Side-chain replacements in a minibinder against elongation factor Ts

The starting design was a helical minibinder of 92 residues, modelled with its third and fourth helices lying against the target, elongation factor Ts. All structures and changes in binding described here came from computation, not from experiment.

Target sequence: MSTITAAEVNKLRTMTGAGMMDCKKALTESGGDFEAAIDILRKKGQKVSAARAENTTSEGIVSITVSADGKNGKLVALACETEPVSKVADFKNLSEAIMAVAVAKKPATTEELSALPLADGRTVQEHIIDLTGKIGEKVTITSYVSMDGEQVVPYIHSNGKLGVMVALKNTGGKDCSEAGRDVAMQAAAMKPVALDKDDVDPKTVEREIEIGKEQARAEGKPEAMLEKIALGKLNKFYKDATLLNQEFVKDNSKSISQMLDGFHKGLTVSAFVRISLS

Starting design: ERRRRYYRRMDRRQRERLYRMFERLQRIKDRIERRLRELRRRRGDDDDDYDREREKLRKKLDILYFLIDMWDRGEFNEGVVRRMQKKLEKAE

On the binder's third helix, F66 rested against target M185, A189 and V249, Y65 lay along H157 and N159, and D69 hydrogen-bonded to Y155 and S158. Binder D62 formed a salt bridge with target R274, and E75, in the following loop, paired with R181 and K250. The fourth helix met the target around V249, while binder R40 reached S58 and E59 from the second helix.

The first mutant combined Y65->T with R73->W and was expected to hurt binding badly. Threonine kept the contact with target H157 but lost N159. Tryptophan removed a positive charge beside target R181 and added Y155 to the packing against R181 and M185. The pose shifted, however, and either replacement could have been responsible.

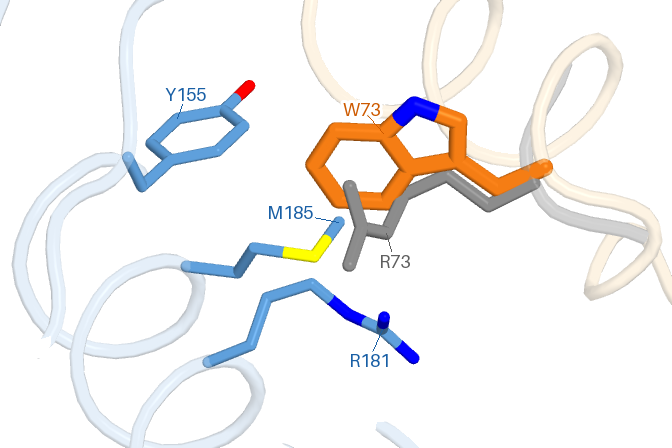
R73->W near target Y155, R181 and M185, with the old binder laid onto the new pose (old side chain gray, new one orange, target residues blue). These views use one predicted model apiece and draw its polar contacts as dashes; only those that persist from model to model count as bonds in the text.

Pairing E75->K with M84->K was also expected to hurt greatly. No reliable pose emerged, so the explanation can only be inferred from the old contacts. Lysine at 75 would put a positive charge where glutamate had bridged target R181 and K250, and lysine at 84 would bring a charge to a nonpolar contact with V249.

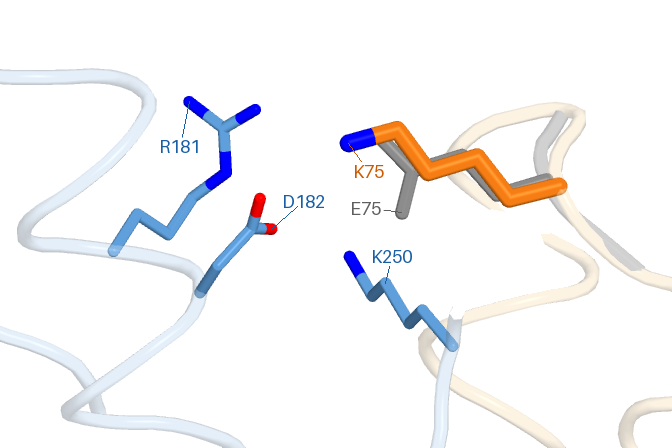
E75->K with target R181, D182 and K250, overlaid on the earlier design's pose.

R40->V with Y65->F was expected to hurt, though less severely. Valine gave up the hydrogen bond to target S58 and the salt bridge with E59. Phenylalanine still lay against H157 and N159, lacking only the tyrosine hydroxyl, and binder D69 gained packing on S158. The lost polar contacts were the more visible change, but the two replacements were not separated.

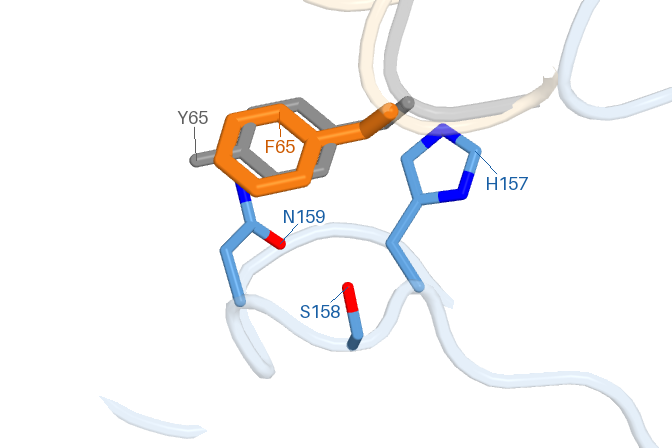
Y65->F beside target H157, S158 and N159.

A mutant carrying D62->G and F66->W was expected to hurt a great deal, and it could not be placed on the target with confidence. Glycine removed the carboxylate that had paired with target R274 and tends to loosen a helix. Tryptophan may also have been too bulky for the patch formed by M185, A189 and V249.

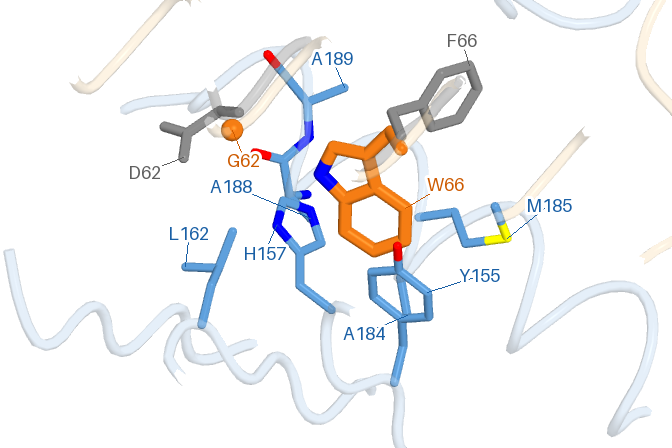
F66->W and D62->G overlaid on the earlier pose, with target Y155, H157, M185, A188 and A189 among the residues drawn.

Together, R73->K and E75->K were expected to hurt heavily. Again the binder had no dependable pose. Lysine at 73 preserved the positive charge near target R181, while lysine at 75 reversed the charge facing R181 and K250. The reversal, shared with an earlier mutant that lost its pose, was the likelier cause.

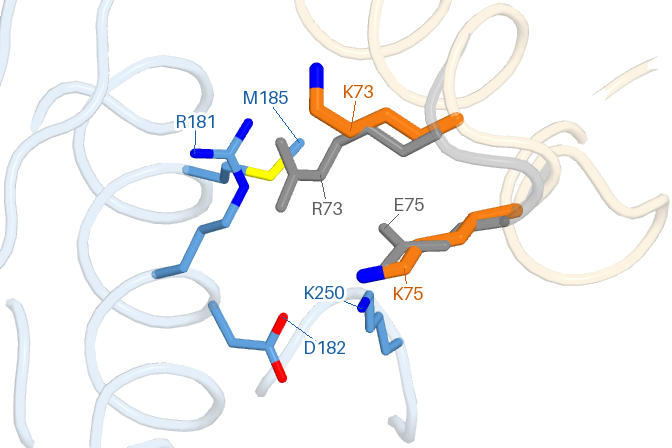
R73->K and E75->K near target R181, D182, M185 and K250.

The combination of R73->Y and R83->S was expected to hurt by a wide margin. Tyrosine packed against target Y155, R181 and M185, as tryptophan had. Serine, on the fourth helix, kept the hydrogen bond to the V249 backbone and exchanged packing on N252 for a hydrogen bond. Binder D69 also gained contact with H157. These reasonable-looking contacts did not explain the loss.

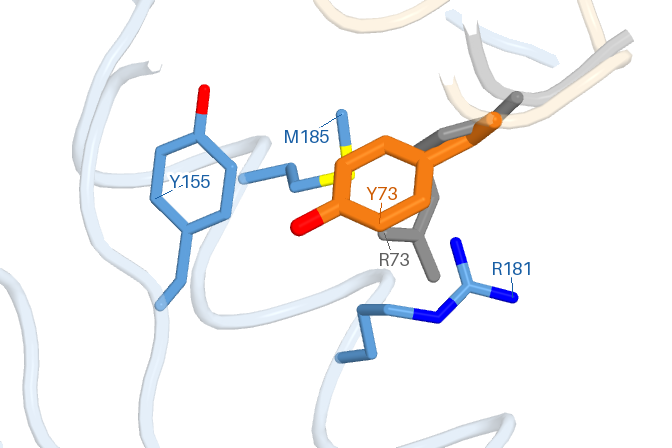
R73->Y among target Y155, R181 and M185.

Y65->M and M70->F, made together, were expected to hurt sharply and left the pose uncertain. The first removed the flat ring lying along target H157 and N159. The second put a rigid ring where a flexible methionine had met K250. Either could have spoiled the fit of the third helix.

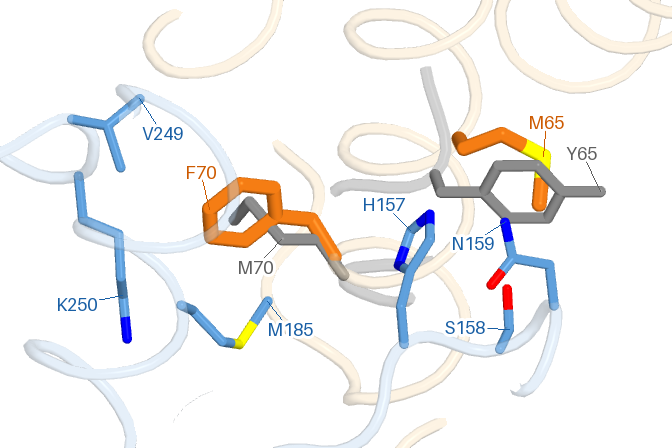
Y65->M and M70->F with target H157, S158, N159, M185, V249 and K250.

With Y65->F and F66->L, the mutant was expected to hurt binding. Both residues kept their partners, target H157 and N159 for position 65 and M185, A189 and V249 for 66, although binder R73 lost M185. Since both mutants containing Y65->F fared worse, the tyrosine hydroxyl may have mattered.

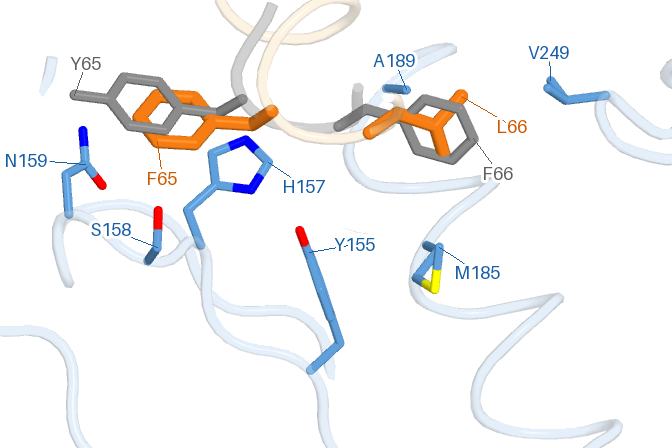
F66->L and Y65->F near target Y155, H157, N159, M185, A189 and V249.

M70->D alongside R83->V was expected to hurt severely, and no trustworthy pose was found. Aspartate might seem a natural partner for target K250, but methionine had packed against that residue, which a short, charged side chain would do poorly. Valine at 83 had no side-chain donor for the hydrogen bond to the V249 backbone.

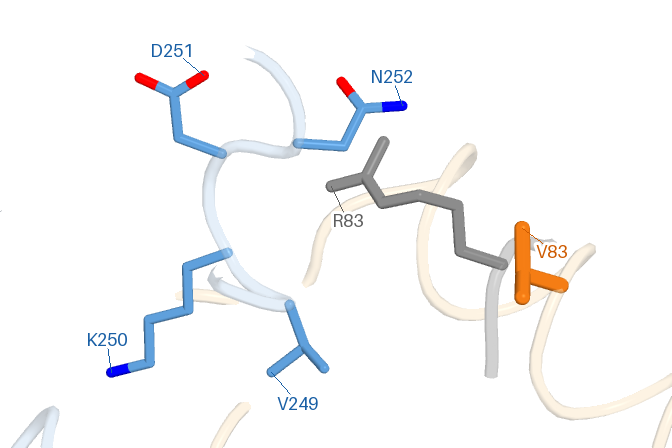
R83->V with target V249, K250, D251 and N252, overlaid on the earlier pose.

The mutant with F66->V and K90->A was expected to help. Valine kept target M185 and A189, gave up V249, and gained Y155 and A188. Binder I63 now reached M190 and E75 packed against K250, while R73 lost M185. A compact side chain may have let the third helix settle better against the two target alanines. Position 90 had no lasting target contact before or after, though an indirect contribution remained possible. Both replacements were carried forward in what became the best design so far.

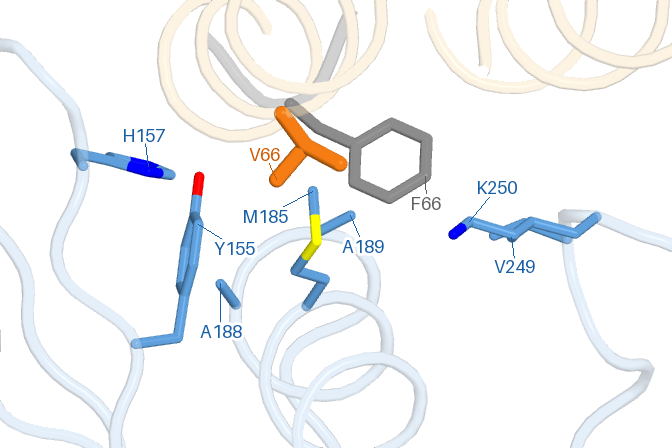
F66->V with target Y155, H157, M185, A188, A189, V249 and K250.

On that background, I63->L with R83->Y was expected to hurt. Leucine touched target A189 instead of M190, and binder V66 lost Y155. Tyrosine hydrogen-bonded to E247 and packed against E247, V249 and N252, but gave up arginine's hydrogen bonds to the backbone of V249 and K250. The new contacts may not have made up for losing that hold on the backbone.

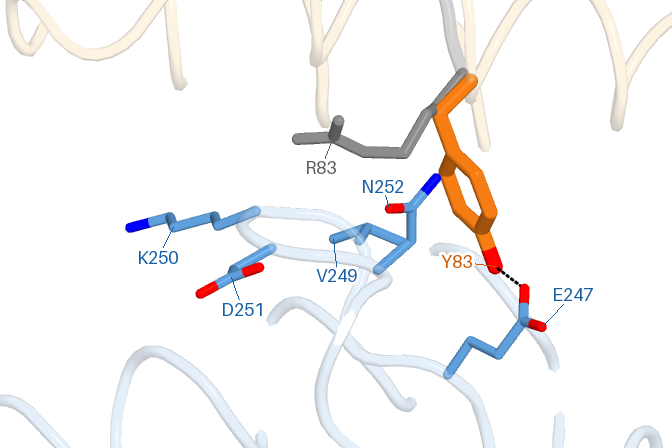
R83->Y beside target E247, V249, K250, D251 and N252.

R40->M and R58->A were expected to make little difference, and were not kept. Methionine lost the interactions with target S58 and E59, and alanine lost the packing on S278, so these outlying contacts appeared dispensable. That cast further suspicion on Y65->F in its earlier pairing with R40->V, although both the background and the residue at 40 differed.

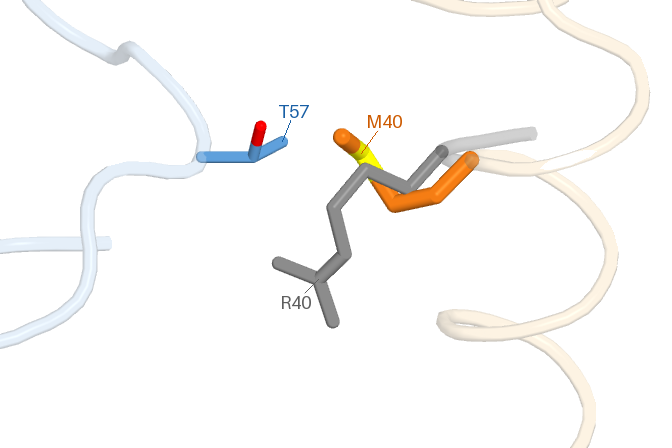
R40->M near target T57, with the old binder laid onto the new pose.

Combining R73->M with R83->N was expected to help. Methionine removed the like charge beside target R181 and packed against Y155, R181 and M185. Tryptophan and tyrosine had reached the same residues in much poorer mutants, so flexibility may have mattered, as may the accompanying replacements. Asparagine lost the hydrogen bond to the K250 backbone, kept the one to V249, and added one to N252. Serine had made those bonds too, so they alone did not account for the gain. Elsewhere, binder M70 gained packing on M185, D69 did so on S158, and I63 moved from M190 to A189. This became the best design so far, with the credit belonging to the pair.

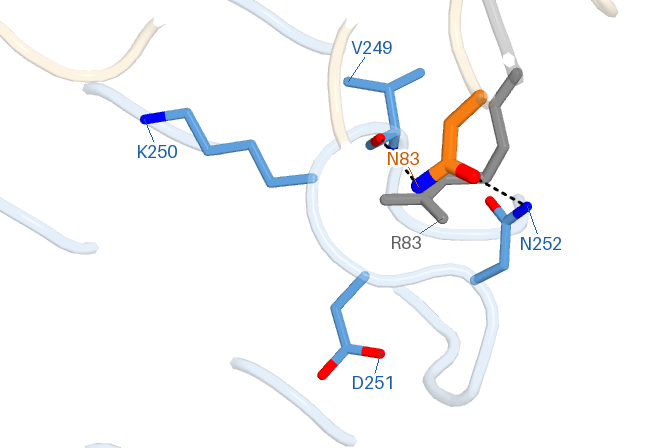
R83->N with target V249, K250, D251 and N252.

Adding R42->M and V80->I was expected to leave binding about the same. Neither residue at 42 held a contact with the target. Isoleucine packed against target K250, which valine had only grazed, but the pair brought no predicted benefit and was set aside.

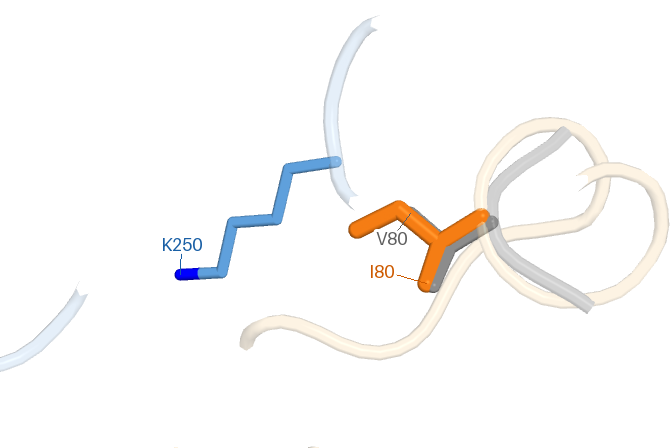
V80->I next to target K250.

The best design overall carried F66->V, R73->M, R83->N and K90->A. It had a confidently modelled interface and was expected to bind better than the starting design.

Final design: ERRRRYYRRMDRRQRERLYRMFERLQRIKDRIERRLRELRRRRGDDDDDYDREREKLRKKLDILYVLIDMWDMGEFNEGVVRNMQKKLEAAE

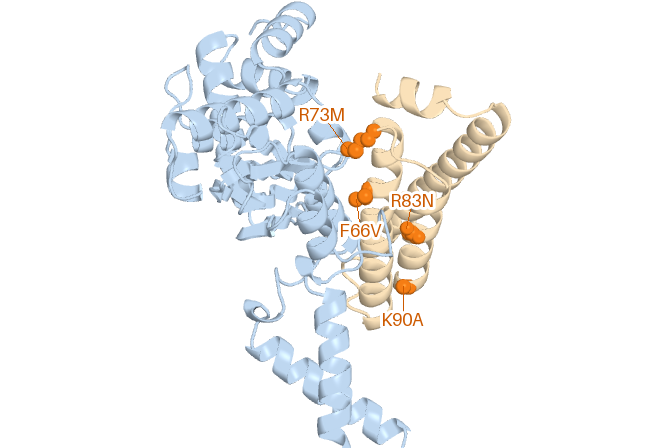
The whole final complex, with the target pale blue, the binder pale orange and the side chains that differ from the start as orange spheres.

The predictions favored a compact nonpolar residue at binder position 66, against target Y155, M185, A188 and A189, with flexible methionines at 70 and 73 sharing M185. Around this core, they favored keeping tyrosine at 65, whose final contacts included a hydrogen bond to target N159, and acidic residues at 62 and 75 facing R274, R181 and K250. Position 83 was best served by asparagine, bonding to the V249 backbone and N252. Binder D69 kept its hydrogen bonds to Y155 and S158 in the final design but was never varied. Replacements at 40, 42, 58 and 80 offered no evident gain. The changes to avoid were a positive charge at 75, large rings at 66, 70 or 73, charges replacing the methionines at 70 or 84, and glycine at 62, although each was only tried alongside another replacement.